Interviewer: An isoleucine on one helix of our target, a STAS domain-containing protein from Gammaproteobacteria, is ringed by the starting antibody's heavy-chain side chains.

The target is: MVVDIYNIRLPNRFDFSHHKIFNQEIESLFKQSNVKEIHLDFSQVNYLDSSALGMLVLLSKKNEKLFGAKLSIKGAHGSAFEILEIAQMGRLYAFI

The starting Fv is: VH: QVQLVQSGAEVKKPGASVKVSCKASGYTFTDSLIHWVRQAPGQRLEWMGWINLGDGDTRYSQKFQDRVTITRDTSTTTAYMELSSLRSEDTAVYYCALGFKFFNINPSYIWGQGTMVTVSS VL: DIVMTQSPDSLAVSLGERATINCKSSQSLLNEEYGLNLLAWYQQKPGQPPNLLIYWASYLASGVPDRFSGSGSGTDFTLTISSLQAEDVAVYYCHQSYSSPHTFGGGTKVEIK

This is the structural model for those sequences.
Amino acid sequence: MVVDIYNIRLPNRFDFSHHKIFNQEIESLFKQSNVKEIHLDFSQVNYLDSSALGMLVLLSKKNEKLFGAKLSIKGAHGSAFEILEIAQMGRLYAFI
Amino acid sequence: QVQLVQSGAEVKKPGASVKVSCKASGYTFTDSLIHWVRQAPGQRLEWMGWINLGDGDTRYSQKFQDRVTITRDTSTTTAYMELSSLRSEDTAVYYCALGFKFFNINPSYIWGQGTMVTVSS
Amino acid sequence: DIVMTQSPDSLAVSLGERATINCKSSQSLLNEEYGLNLLAWYQQKPGQPPNLLIYWASYLASGVPDRFSGSGSGTDFTLTISSLQAEDVAVYYCHQSYSSPHTFGGGTKVEIK
């Protein structure tokens, strides 16, 4: 078991411009074989848009079909945290 | 935390227009949608349209498209719904509600308090 | 327009008993890209705005008691209140956001028997 926790670090602006990079990271993630937890590191995130919310939902749905790993949002703060709460992301991701 | 506060009740005559405001406070998310939904007495809820507070993009229900105009003021984070050529059938409570563009699911665990518009001769 | 049909129009249930409300849509509400049914349930009490209970057919909104649950997929959906409480007396609406115009069901009034 080489990877129990897969960590994805997100940029200061998590928006559509990050879409390609995020999708490449997700493709790398789903080539792994024994992922138990997926952590999205929001510690540097100050901005996000609705496309970022869509990317979070898609990741959750792909994970449900493949690993069923525990999903966590780590270090969310400020307005990014408020947006994630308004969008009901706590039903898909645990906040840590 | 986010709140939606609407303008007060209105009484109008047939043929007039009404403009209802909905002020959003407590956040700065630029991709937020404000939906407008009305409910005539004893009737079901009826969706009228939305506006994106950030870019001003709009979507209207075809039923209202000829009579409704939804606008916003970015400096005050306020959306407006104007309904023209009022009829008695337009008597309803008008609600605004918060949503997100990529979730065309119900936006709406955050609703304004409602604005009663009464149209009578 | 997607027609949303609720049944029954009204329902009387004893305290502590199960209440079941059905909603049918005139076409599928399944978003294939996300794998989610774009169906929500709202509670509305007199003089108040609607209150979101369930989104995506089965996801419980924040702060909603777990006696509420939603199920179903495609065109057939159910809201269940497992043990009716006095504060659950309200009108319940299903709602689709799959396509414009967004549409609501006709409502189901739930009362205590």

How should we read the trials?

Designer: Every structure and binding outcome here comes from computation, not measurement. Binder residues carry HC or LC, for heavy or light chain, and are numbered sequentially along each. Unprefixed residues, like that isoleucine, I86, are the target's.

Interviewer: The first trial pairs HC F100S with LC Y34L. What do those rings touch?

Designer: HC F100 rests on L53, I86 and A87, and LC Y34 on G54, V57 and L58. The pair scores far below the start. No reliable pose emerges, plausibly because two hydrophobic patches lose their cover together.

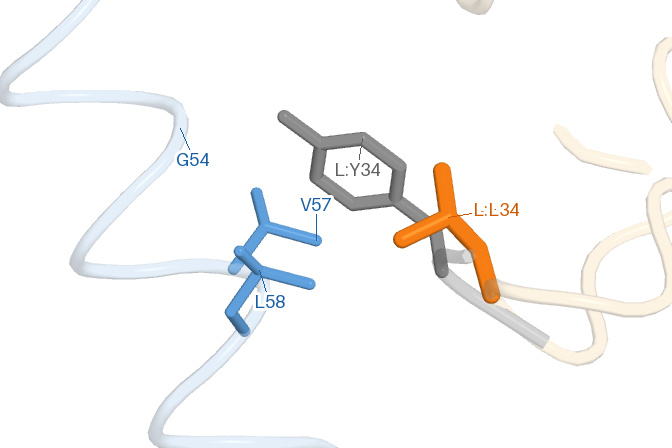
LC Y34L beside G54, V57 and L58, with the old side chain gray, the new orange and target residues blue. Only one of the repeated predictions is pictured each time, with dashes for its possible hydrogen bonds; only those that persist from model to model count as bonds in the text.

Interviewer: What about HC Y109R, LC L36N and LC Y59H?

Designer: HC Y109 hydrogen-bonds to the E85 and I86 backbones and lies against I86 and Q88; LC L36 touches K61, and LC Y59 touches L92. This comes out behind in the prediction. Arginine and histidine only graze the target and asparagine has no stable contact, suggesting that polar replacements pack poorly here.

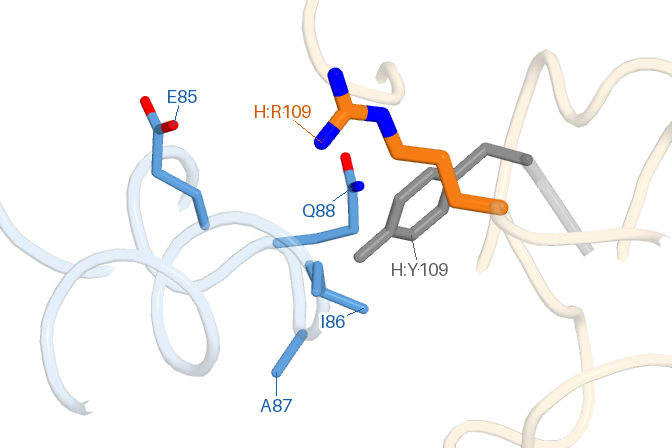
HC Y109R near E85, I86, A87 and Q88.

Interviewer: And LC Y55N with LC S62L?

Designer: Both originals hydrogen-bond to the Q88 backbone, and LC Y55, a framework residue, also leans on Q88 and R91. The change is expected to hurt. Leucine keeps its backbone bond and adds packing, but asparagine loses hold, probably the greater effect.

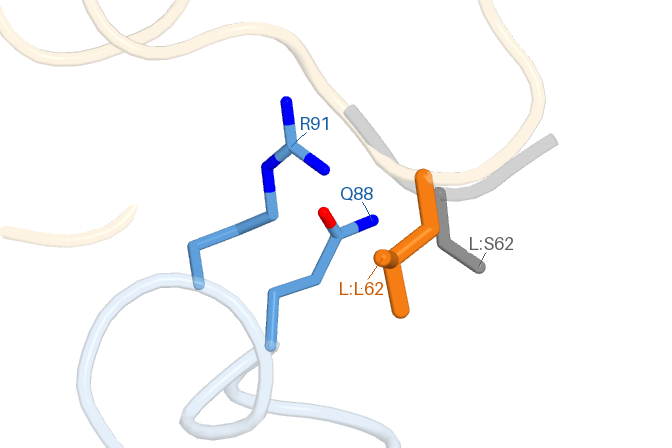
LC S62L beside Q88 and R91.

Interviewer: How do HC Y109F, LC L36F and LC L60W fare?

Designer: HC Y109 bonds to E85 and I86, LC L36 meets K61, and the LC L60 backbone bonds to R91. The trial scores below the start. All the new rings find contacts, but those hydrogen bonds vanish, as does the one from LC A61 to R91. Added bulk may not repay them.

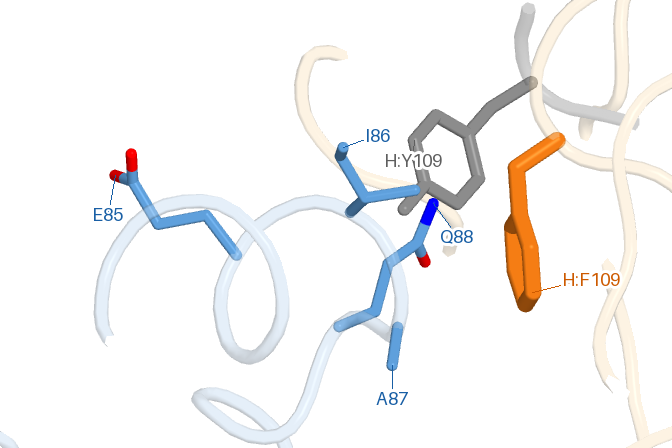
HC Y109F with E85, I86, A87 and Q88.

Interviewer: Suppose HC Y109F comes with LC G35E.

Designer: The same tyrosine gives up its bonding hydroxyl, while LC G35, in the first light-chain loop, only brushes K61. This comes out ahead in the prediction and becomes the best design so far. HC F109 rests on A87 and Q88; LC E35 makes a backbone hydrogen bond to K61 and a salt bridge with K65. That charge pairing plausibly outweighs packing lost at K61 and L92, though neither replacement is tested alone.

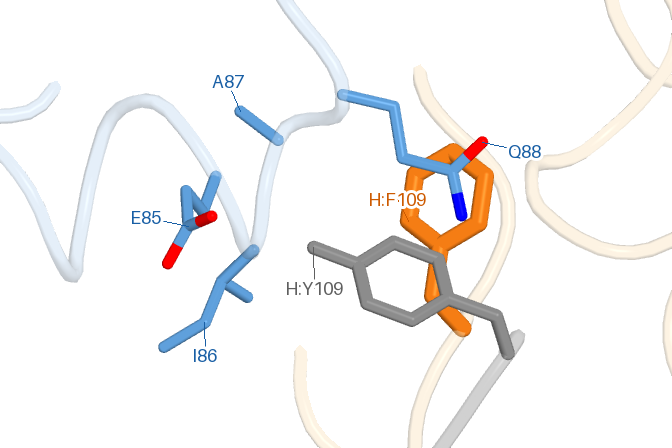
HC Y109F alongside E85 through Q88.

Interviewer: Building on that, what about LC Y34I and LC Y55M?

Designer: LC Y34 spans G54, V57 and L58, and LC Y55 meets Q88 and R91. The pair scores below the best design so far. Isoleucine reaches only L58, and methionine keeps the packing without the hydrogen bond. Shorter reach across the helix is a likely cost.

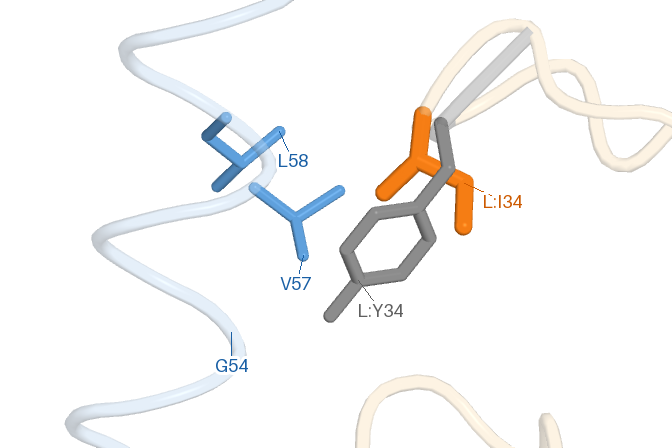
LC Y34I near G54, V57 and L58.

Interviewer: Next come HC K101P, HC N104L and LC Y34L.

Designer: HC K101 grazes S50, HC N104 has no lasting contact, and LC Y34 covers its helical patch. Together the replacements are expected to hurt. Proline touches S50, but HC F102 loses its backbone bond there. HC L104 finds no partner and LC L34 reaches only L58, so lost coverage may matter again.

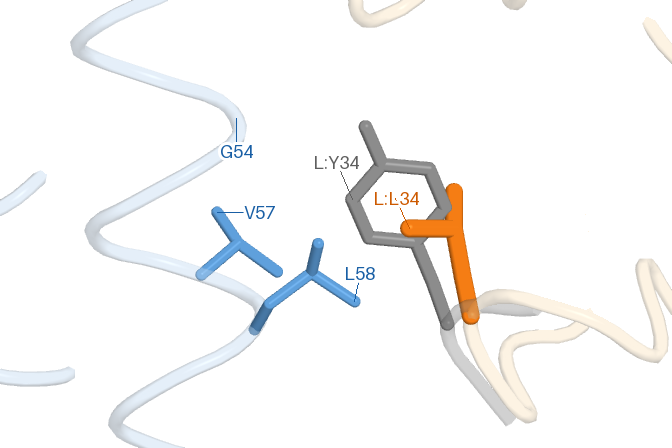
LC Y34L with G54, V57 and L58.

Interviewer: What of HC K101G, HC F102W and LC L60F?

Designer: HC K101 skims S50, HC F102 contacts S50 and S51 with a backbone bond to S50, and LC L60 bonds to R91. The prediction puts this behind. LC F60 keeps its bond, but tryptophan retains only packing against S50. A larger ring beside a flexible glycine may unsettle the third heavy-chain loop.

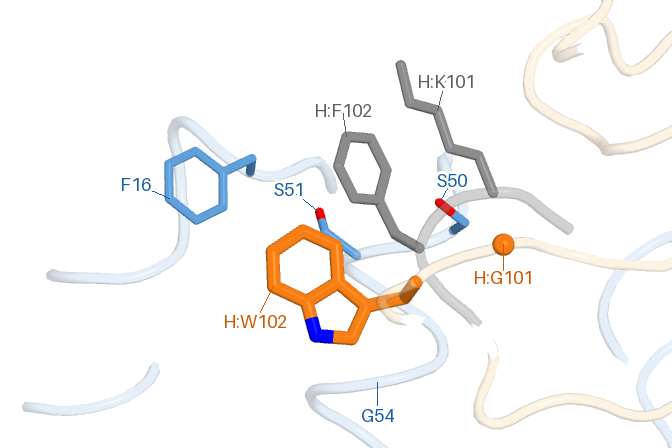
HC F102W and HC K101G near F16, S50, S51 and G54.

Interviewer: And HC T28D, HC F29L and LC Y34W?

Designer: In the first heavy-chain loop, HC T28 brushes S79 and HC F29 lies on L48, D49 and I83; LC Y34 covers G54, V57 and L58. This scores below the best design so far. Tryptophan preserves that coverage, while neither new heavy-chain residue holds the target. Losing the HC F29 ring is therefore a plausible cause.

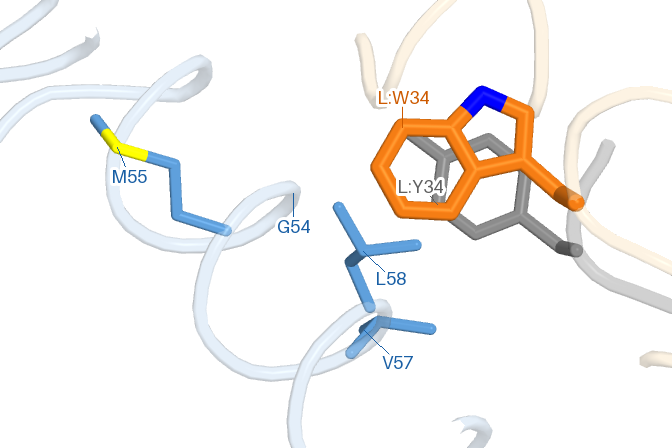
LC Y34W beside G54, M55, V57 and L58.

Interviewer: What happens with HC Y27I, HC F29A and HC F103D?

Designer: HC Y27 touches I86, HC F29 sits as before, and HC F103 nestles among S50, L53, G54, V57 and M89. The trial comes out far behind in the prediction. Isoleucine still meets I86, but alanine and aspartate disengage. Alanine is probably too short, and a carboxylate is costly to bury against a largely nonpolar surface.

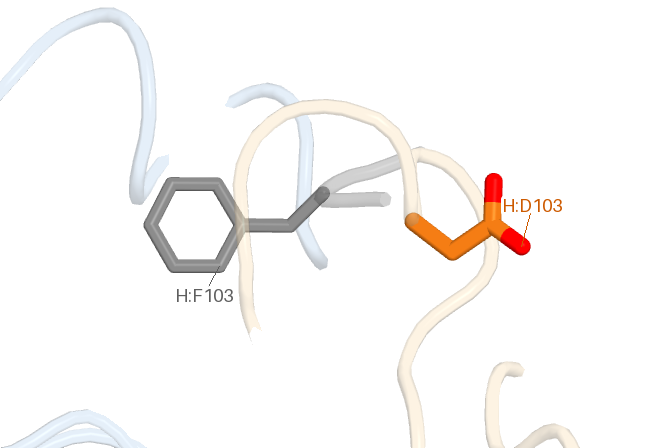
HC F103D, with the old binder laid onto the new pose and no target residue near enough to draw.

Interviewer: How about HC D31E with LC Y34V?

Designer: HC D31 hydrogen-bonds to the side chain and backbone of S50, despite the like-charged D49 nearby, and LC Y34 spans its usual patch. These replacements are expected to hurt. Glutamate rests on D49 without the S50 bonds, and valine touches only L58. One seems too long, the other too short.

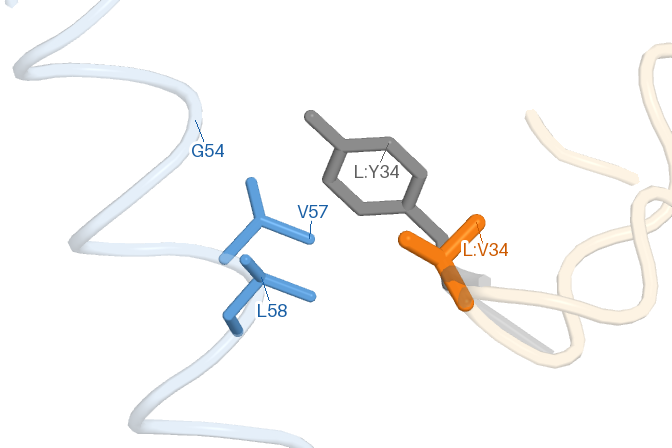
LC Y34V near G54, V57 and L58.

Interviewer: And HC D31H with HC F100L?

Designer: HC D31 holds S50, while HC F100 contacts S50, L53, I83, I86 and A87. The pair scores below the best design so far. Histidine trades the S50 bonds for contact with Y47 and I83, and leucine keeps only I86 and A87. Either loss could be responsible.

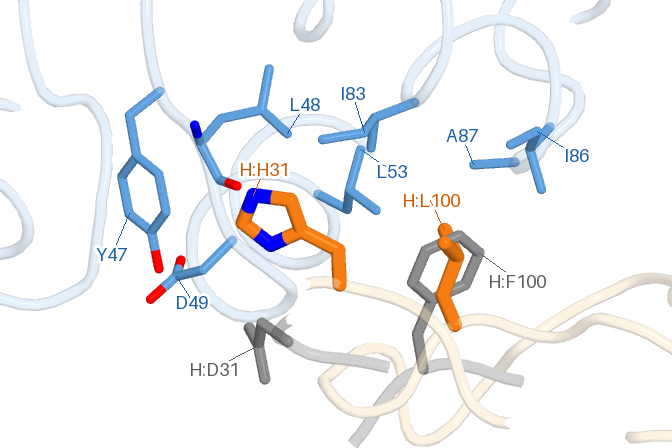
HC F100L and HC D31H among Y47, D49, L53, I83, I86 and A87.

Interviewer: What do HC N52I, LC Y55F and LC A61R do?

Designer: HC N52 has no stable contact, LC Y55 bonds to Q88 and leans on Q88 and R91, and the LC A61 backbone bonds to R91. This comes out ahead in the prediction, and all three carry forward. Phenylalanine keeps the packing without the bond, arginine only grazes Q88 and R91, and isoleucine finds no partner. The hydroxyl looks dispensable, but these contacts don't explain the gain.

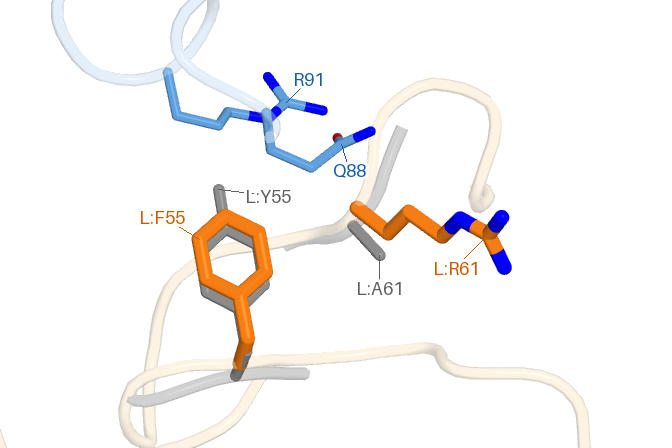
LC Y55F and LC A61R beside Q88 and R91.

Interviewer: Then HC S108L, LC L30Y and the reversion LC R61A?

Designer: Of the originals, only LC R61 even brushes the target, at Q88 and R91. The trial scores above the best design so far and takes its place. Alanine skims Q88, and the other two make no lasting contact. Elsewhere, HC F100 gains A87 and HC F109 gains I86, while HC F100 and HC F103 leave S50. The benefit may be indirect, through the loops settling differently.

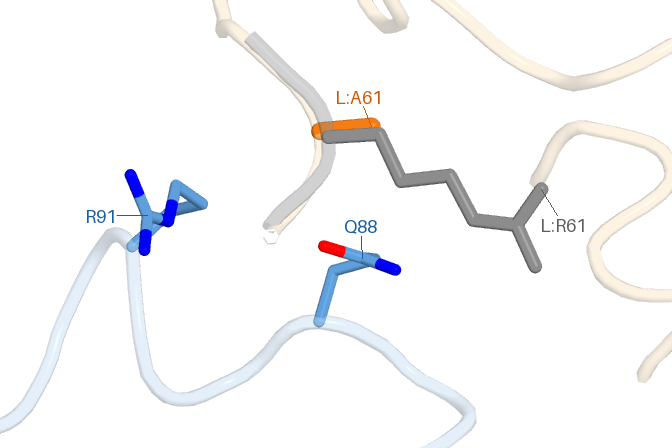
LC R61A near Q88 and R91.

Interviewer: What about HC F29R, LC Y59S and LC S62G?

Designer: HC F29 now lies on D49, S50 and I83, LC Y59 touches L92, and LC S62 bonds to Q88. This is expected to hurt greatly. Glycine keeps the backbone bond, and arginine bonds to the L48 backbone while touching D49 and I83, but serine leaves L92. Removing two aromatic rings probably costs more than the new bond returns.

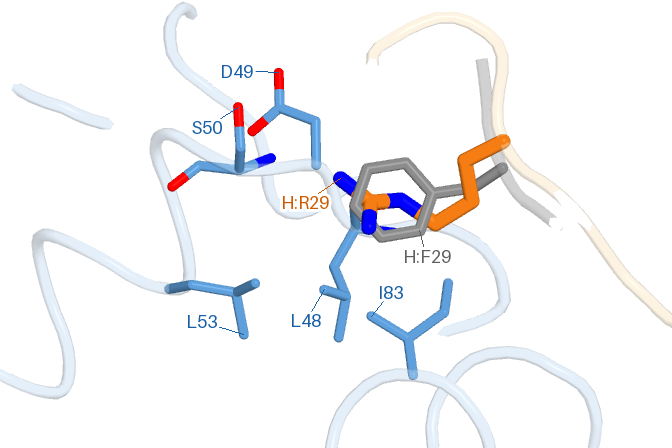
HC F29R among L48, D49, S50, L53 and I83.

Interviewer: And HC L98M, HC F100L and HC F102N?

Designer: HC L98 meets I86; HC F100 covers L53, I83, I86 and A87; HC F102 rests on S50 and G54. The set scores far below the best design so far. Each replacement makes only glancing contact, suggesting that this loop needs its bulky, well-fitted hydrophobic side chains.

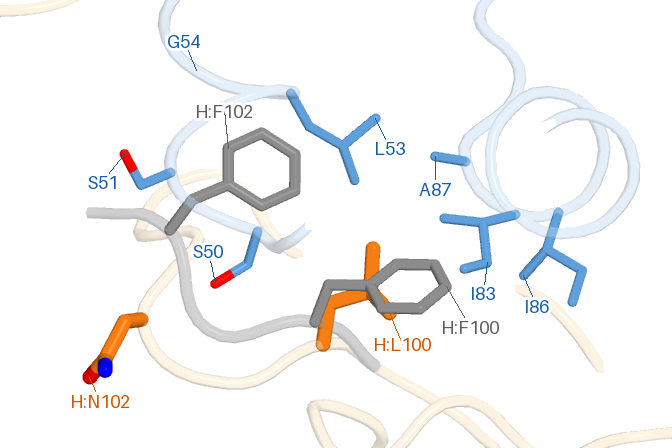
HC F100L and HC F102N near S50, L53, G54, I83, I86 and A87.

Interviewer: How do HC F109R, LC Y34L and LC F55Y fare?

Designer: HC F109 covers I86, A87 and Q88, LC Y34 its helical patch, and LC F55 both Q88 and R91. The prediction puts this far behind. Tyrosine regains the Q88 bond, but arginine keeps only Q88, leucine only L58, and HC I110 loses I86. Uncovering both hydrophobic patches likely dominates.

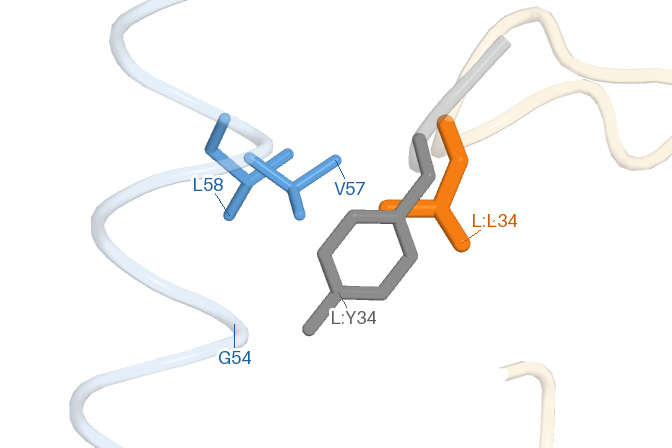
LC Y34L alongside G54, V57 and L58.

Interviewer: Which design is best overall?

Designer: The one carrying HC N52I, HC S108L, HC Y109F, LC L30Y, LC G35E and LC Y55F. It scores far above the start, with a confidently predicted interface.

Its sequence is: VH: QVQLVQSGAEVKKPGASVKVSCKASGYTFTDSLIHWVRQAPGQRLEWMGWIILGDGDTRYSQKFQDRVTITRDTSTTTAYMELSSLRSEDTAVYYCALGFKFFNINPLFIWGQGTMVTVSS VL: DIVMTQSPDSLAVSLGERATINCKSSQSLYNEEYELNLLAWYQQKPGQPPNLLIFWASYLASGVPDRFSGSGSGTDFTLTISSLQAEDVAVYYCHQSYSSPHTFGGGTKVEIK

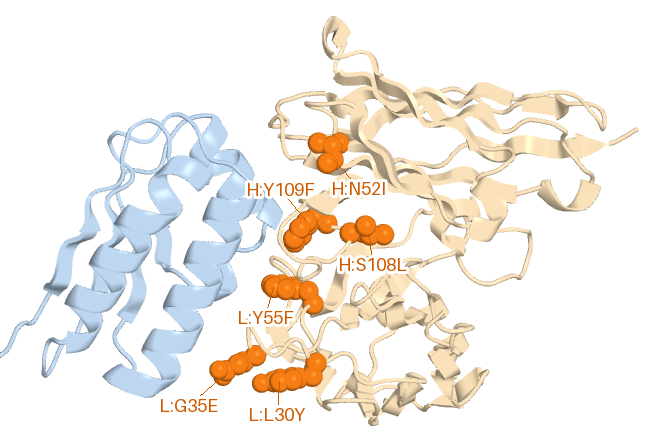
The final complex, target pale blue and binder pale orange, with side chains that differ from the start as orange spheres.

Interviewer: So what does this target want from a binder?

Designer: The predictions favor broad aromatic cover: phenylalanines at HC 100 and HC 109 around I86, supported by HC L98 and HC I110; HC F29 near I83; HC F102 near S50; and LC Y34 across G54, V57 and L58. LC F55 covers Q88 and R91, while LC W56 and LC Y59 meet L92. Among polar contacts, they favor the short HC D31 at S50 and the acidic LC E35 near K65.

Because the replacements come in groups, each preference is an inference. Still, the predictions argue against trading those rings for smaller or charged side chains, putting an acid at HC 103, or adding bulk at the expense of backbone hydrogen bonds.